Designing a nanobody against a carrier domain-containing protein

Target sequence: MWDPQFEQILRDYLPFLSADEPLTEDINLREHGLDSLAMVELLANLENAFAVRFVDEALKLETFQSPGVLWSTLSGLTAANA

Starting nanobody sequence: QVQLVESGGGSAQPGGSLRLSCAVSGSLASFAAVGWFRQAPGKQRELVARIFVAHGGINYADSVKGRFTISRDNGWNTVYLQSNSLKPEDSAVYYCNVLQVDEELERLLDYWGQGTQVTVSS

Predicted structure:
Amino acid sequence: MWDPQFEQILRDYLPFLSADEPLTEDINLREHGLDSLAMVELLANLENAFAVRFVDEALKLETFQSPGVLWSTLSGLTAANA
Amino acid sequence: QVQLVESGGGSAQPGGSLRLSCAVSGSLASFAAVGWFRQAPGKQRELVARIFVAHGGINYADSVKGRFTISRDNGWNTVYLQSNSLKPEDSAVYYCNVLQVDEELERLLDYWGQGTQVTVSS
Repeated sequence: MWDPQFEQILRDYLPFLSADEPLTEDINLREHGLDSLAMVELLANLENAFAVRFVDEALKLETFQSPGVLWSTLSGLTAANA
Repeated sequence: QVQLVESGGGSAQPGGSLRLSCAVSGSLASFAAVGWFRQAPGKQRELVARIFVAHGGINYADSVKGRFTISRDNGWNTVYLQSNSLKPEDSAVYYCNVLQVDEELERLLDYWGQGTQVTVSS
């Protein structure tokens, strides 16, 4: 399960996911309104909030396919910085 | 291919000003984001200011709000950082950065310049 701040940030970029719907690890982010430009803004806000940089393999578009993949990647980056 | 060349760095007294420039080249007519980061010795590279190209939104680090202003020319060939009220803690190498989504490569591409040193005397 992810940090609540991660979910708060991610939901801002999913206009097609209503506030009452659960953010599950397997939902398709692109199908819920995460377009390419929103993806860049999401990445920048996560970098700022968690004090990390997305580099190398983290920059693949599949990183942003689902909340589970994105959180797993982000968690790995925060652990490397600790 | 995107190439970034920073200039305008140098030495300043506390309270002084410097204007950093980043010449942006390459075939990319639409960046997703363009901005400035900085890195002091022994520290991680940190955001200073960023423009999100499609929406025009601007994000500043809390430490520079009200003192630094990011801007660009009309053709998106040059991005500027006007750095006013400089403090010794602003001393760092300043890097220009752009982000782009490349759907063909299925990845986000980030590009960095070589950096320009800003030194504010203590």

The target site spans helical residues, including S36, L37, V40, E41, A44, E47, L61 and F64, and loop residues such as R53 and D56. The nanobody binder approaches it mainly through CDR2 and CDR3. Numbering runs sequentially along each chain, without an antibody scheme.

All structures here are computer models, and every binding effect is predicted from them rather than measured. Each step makes one substitution in the binder's parent sequence, meaning the best design up to that point.

1. Is L108F, in CDR3, a predicted gain or loss for binding? Seemingly a large gain. Leucine rests against target V40, L59 and F64. Phenylalanine keeps these contacts and the backbone hydrogen bond to L59, while also reaching target M39, L43 and L61. The larger ring probably fills this hydrophobic pocket more completely. L108F enters the parent sequence.

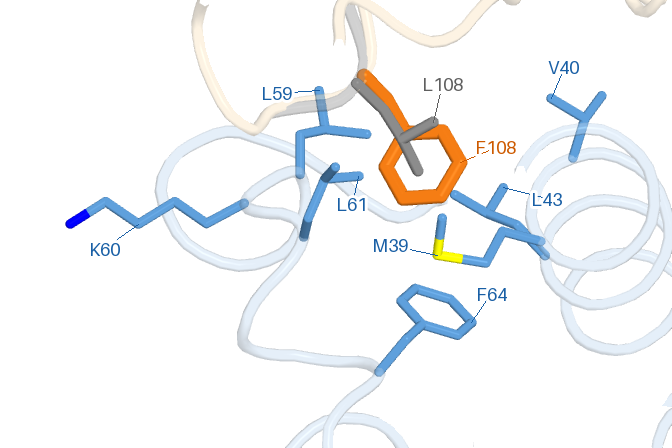
L108F beside target M39, V40, L43, L59, L61 and F64, with the old side chain gray, the new one orange and target residues blue. Only one of the repeated predictions is pictured each time, with dashes for its possible hydrogen bonds; the text counts only contacts that most of the models share.

2. Where does the CDR3 variant R107K land relative to the parent sequence? Below it in predicted binding. Arginine hydrogen-bonds to the backbone of target D56 and lies against L59. Lysine loses that bond and only grazes target L59, K60 and L61, suggesting that positive charge alone is insufficient.

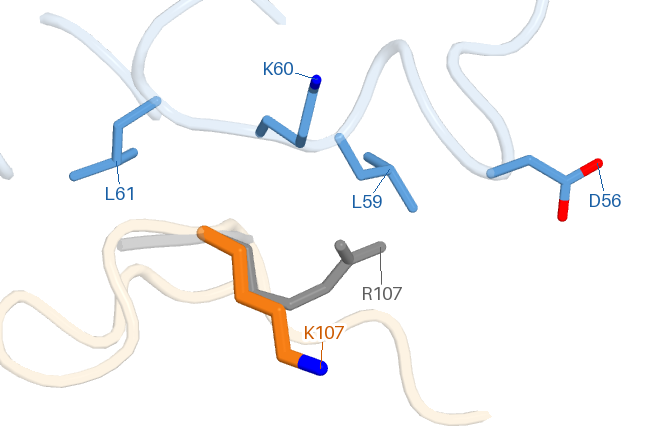
R107K with target D56, L59, K60 and L61.

3. Does F31Y, in CDR1, help or harm modelled binding? It harms it. Phenylalanine sits against target S36 and L37, whereas tyrosine makes no lasting contact, and binder L99 loses target L43. Despite new contacts elsewhere, the added hydroxyl may make the ring too long to fit here.

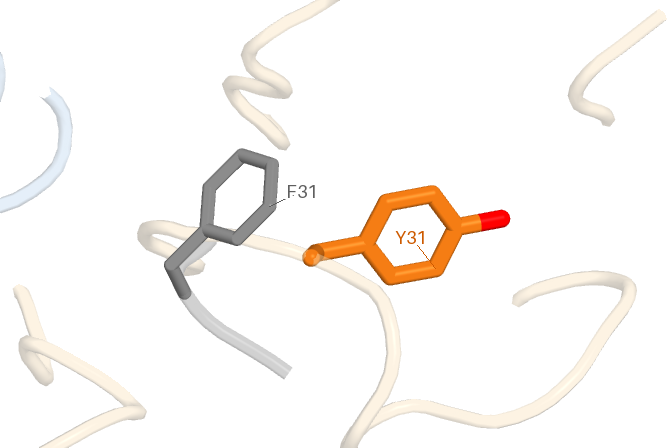
F31Y, with the old binder overlaid on the new pose and no target residue near enough to draw.

4. What is the predicted consequence of R107Y in CDR3? Reduced binding. Tyrosine leans on target L59 and K60 but lacks arginine's hydrogen bond to the D56 backbone. Ring contact apparently cannot replace that bond.

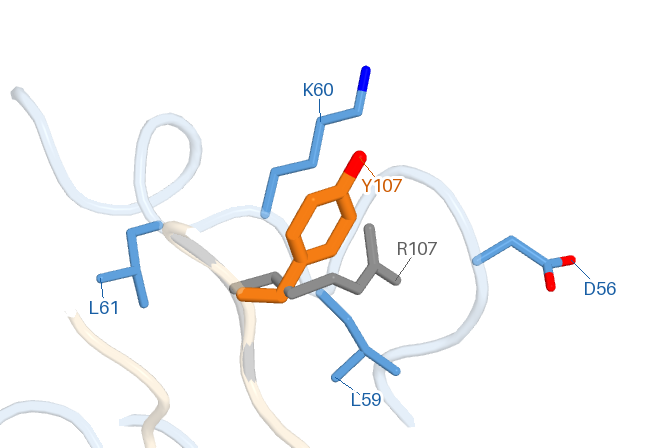
R107Y with target D56, L59, K60 and L61.

5. Is computed binding worse or better with R107E in CDR3? Worse. Glutamate cannot donate a hydrogen bond to the target D56 backbone and merely brushes L61. Binder E103 also loses its salt bridge to target R30, and binder E106 its backbone bond to target L61. Every replacement tried for R107 loses the D56 bond, a plausible shared cause.

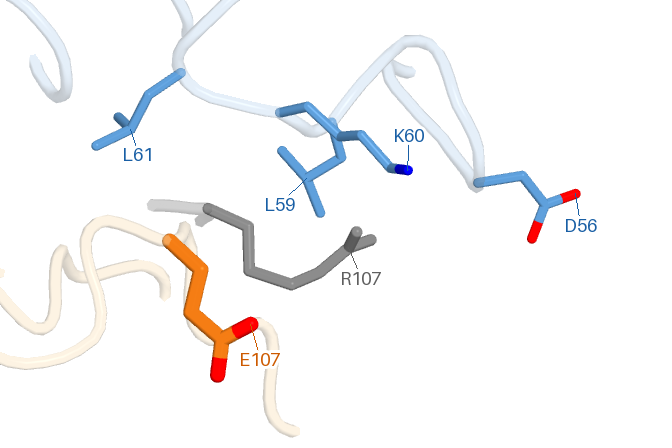
R107E with target D56, L59, K60 and L61.

6. Does F52R, in CDR2, do anything to predicted binding? Yes, it weakens it. Phenylalanine covers target E41 and A44. Arginine stays against E41 and hydrogen-bonds to target N45, but gives up A44. In this parent, the polar bond seems a poor exchange for that nonpolar contact.

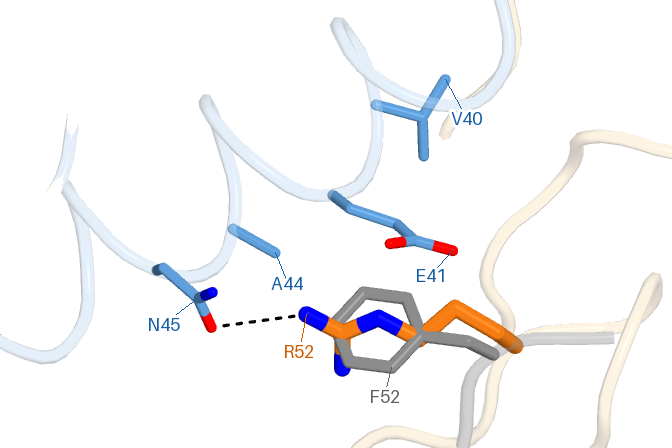
F52R with target V40, E41, A44 and N45.

7. Would you expect F108Y, in CDR3, to be a gain or a loss? A large predicted loss. Phenylalanine nestles among target M39, V40, L43, L59, L61 and F64, but the tyrosine variant cannot be placed reliably on the target. Its contacts are therefore unknown, though burying a hydroxyl in this oily pocket is likely costly.

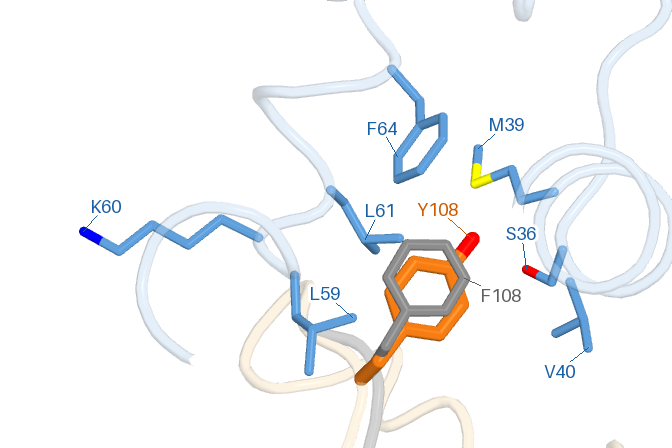
F108Y with target S36, M39, V40, L59, L61 and F64.

8. Where does E103Y, in CDR3, stand against the parent sequence? Far below it in predicted binding. Glutamate forms a salt bridge with target R30 and a hydrogen bond with S36. Tyrosine still bonds to S36 and settles against target L61, but cannot supply the charge pairing, which probably contributes to the drop.

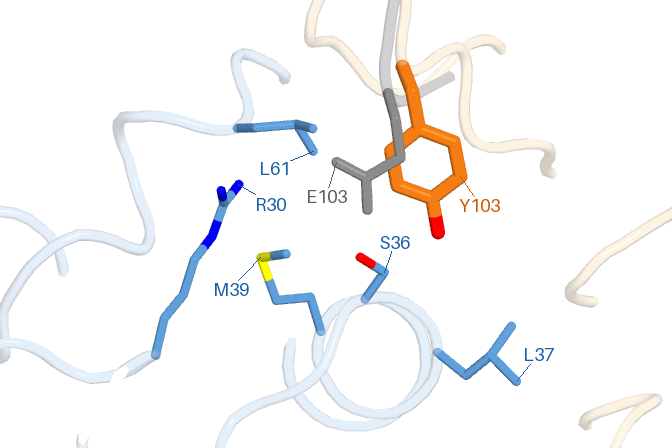
E103Y with target R30, S36, L37, M39 and L61.

9. Plainly put, is the CDR2 substitution F52L predicted to help or harm? To harm. Leucine keeps target E41 but, like arginine, loses A44, and binder F31 slips away from target S36. Hydrophobicity alone does not appear to reproduce the ring's contribution in this parent.

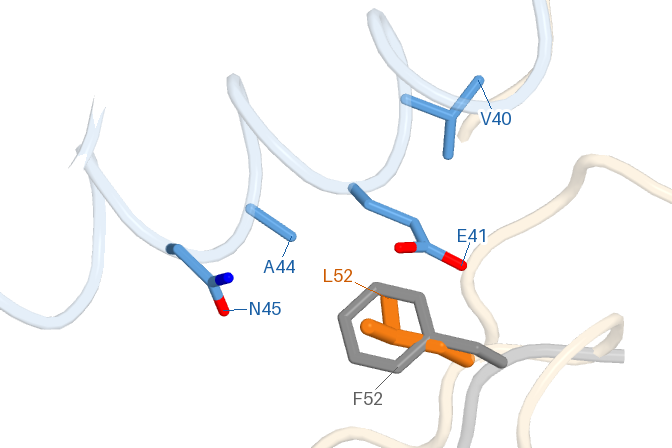
F52L with target V40, E41, A44 and N45.

10. What does E106I, in CDR3, mean for modelled binding? It is greatly reduced. E106 makes a backbone-to-backbone hydrogen bond with target L61, while the isoleucine variant has no trustworthy bound arrangement. Isoleucine has the same backbone groups, so the contacts do not explain the result. Its branched side chain might disturb the loop's shape.

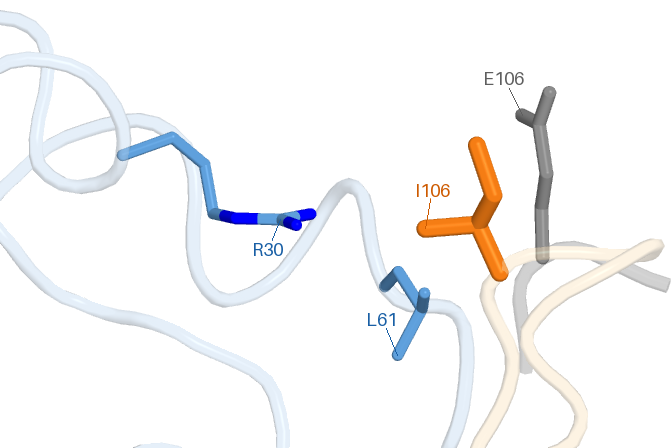
E106I overlaid on the earlier design's pose, with target R30 and L61.

11. Is predicted binding better or worse with D102I in CDR3? Worse. Aspartate only skims target L61, and isoleucine has no persistent contact. These contacts offer little explanation, although an exposed position may simply suit a polar residue better.

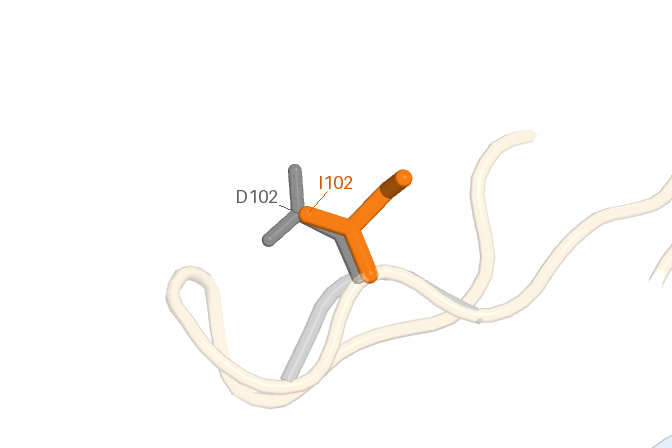
D102I, with no target residue near enough to draw.

12. Does F31N, in CDR1, change computed binding at all? Yes, it strengthens it. Where phenylalanine simply rests on target S36 and L37, asparagine hydrogen-bonds to S36 and touches L37 and V40. Binder V101 gains target M39 and V40, although binder E103 loses its own bond to S36. A compact polar group seems to fit better than either ring tried. F31N joins L108F in the parent sequence.

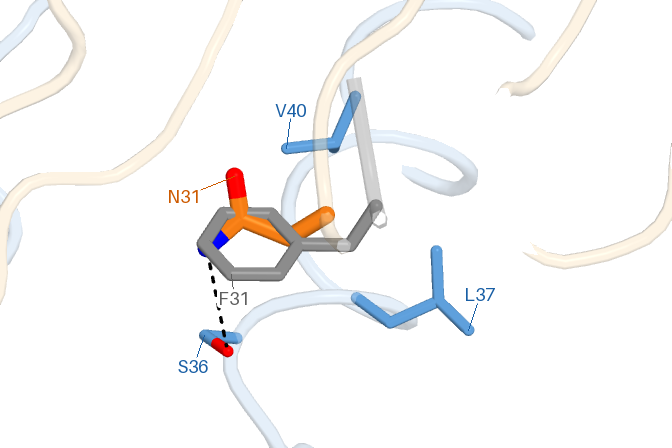
F31N with target S36, L37 and V40.

13. In your view, is E103W in CDR3 a gain or a loss? A loss, by prediction. Tryptophan spreads across target R30, S36, M39 and L61 but sacrifices the R30 salt bridge, and binder V101 loses target M39 and V40. As with tyrosine, broader contact apparently fails to repay the missing charge.

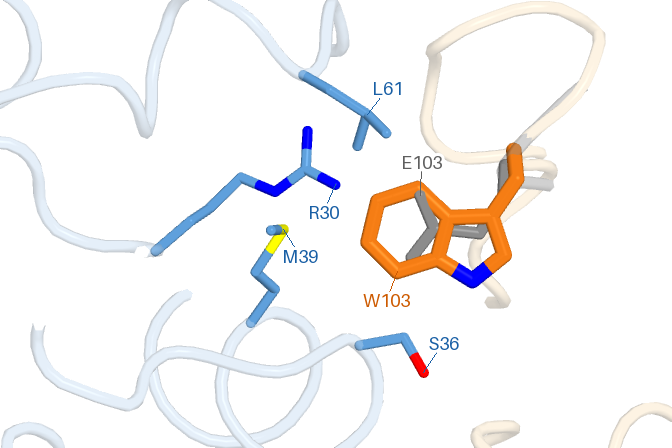
E103W with target R30, S36, M39 and L61.

14. Where does D110R, in CDR3, fall relative to the parent sequence? Above it in predicted binding. Aspartate forms a salt bridge with target R53. Arginine instead pairs with target E47, lies along R53 and hydrogen-bonds to the F54 backbone. Meanwhile, binder R50 loses its bridge to target E47, binder F52 loses target A44, and binder H55 loses its packing against target E41. Arginine's reach across helix and loop seems to outweigh these costs. D110R is carried forward.

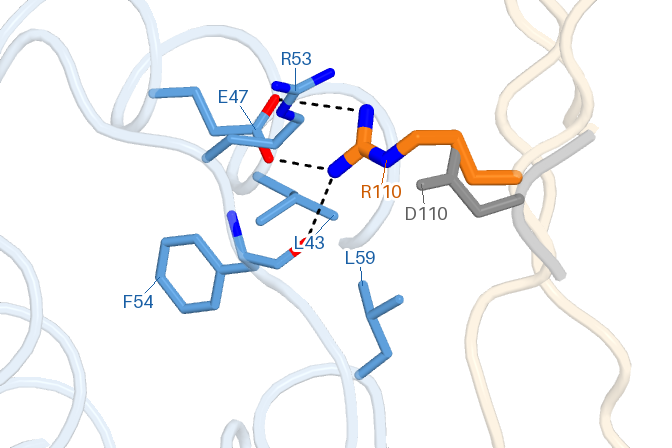
D110R with target L43, E47, R53, F54 and L59.

15. Does N59S, in CDR2, help or harm predicted binding? Neither, really. Asparagine makes only glancing contact with target N45, and serine has no regular partner, so little seems to be at stake. The parent sequence keeps N59.

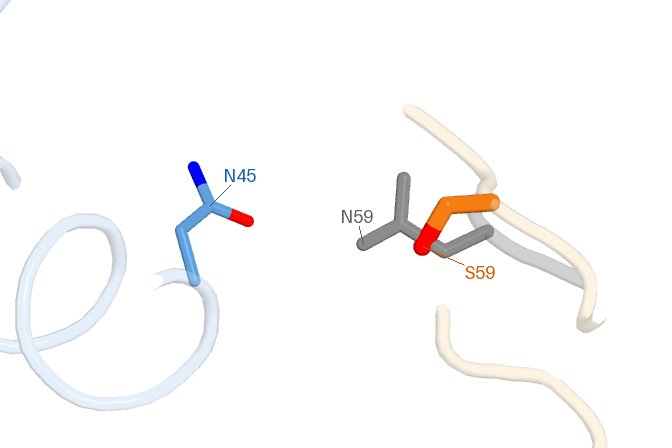
N59S with target N45.

16. What is the expected binding consequence of F52A in CDR2? Essentially unaltered binding. In this parent, phenylalanine lies only against target E41, which alanine scarcely reaches. The ring has already lost target A44, which may explain why removing it now costs little when earlier replacements did harm. The parent sequence keeps F52.

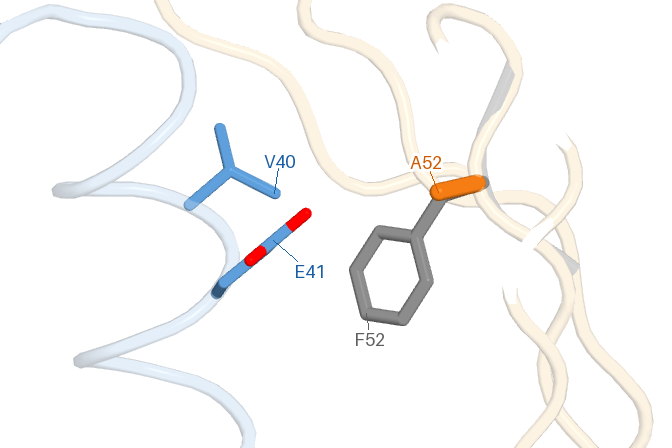
F52A with target V40 and E41.

The best design overall is F31N+L108F+D110R, with a confidently modelled interface and predicted binding far better than the start.

Final sequence: QVQLVESGGGSAQPGGSLRLSCAVSGSLASNAAVGWFRQAPGKQRELVARIFVAHGGINYADSVKGRFTISRDNGWNTVYLQSNSLKPEDSAVYYCNVLQVDEELERFLRYWGQGTQVTVSS

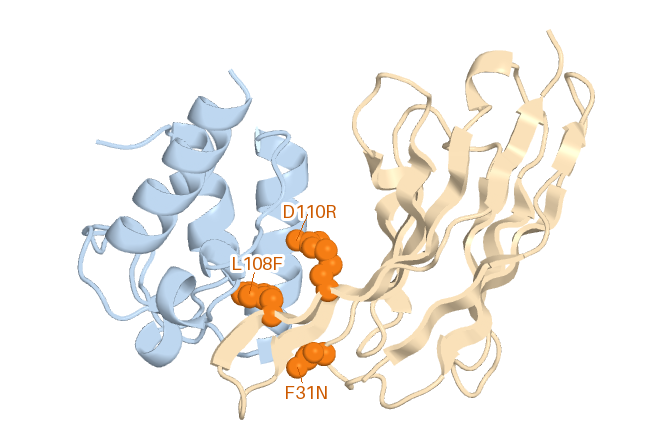
The final complex, with the target pale blue, the binder pale orange and the side chains that differ from the start as orange spheres.

What does this target want from a binder? The predictions favor a CDR3-led interface with phenylalanine at binder position 108, filling the pocket of target M39, V40, L43, L59, L61 and F64, flanked by nonpolar binder L99 and V101. Around this core they favor specific polar partners: binder E103 for target R30, binder R107 for the target D56 backbone, binder R110 for target E47 and the F54 backbone, and a compact N31 in CDR1 for target S36.

Binder position 59 tolerates serine, and the ring at 52 seems to matter mainly when it reaches target A44. The predictions argue against tyrosine at binder 31 or 108, isoleucine at 102 or 106, and trading the polar contacts of E103 or R107 for aromatic bulk.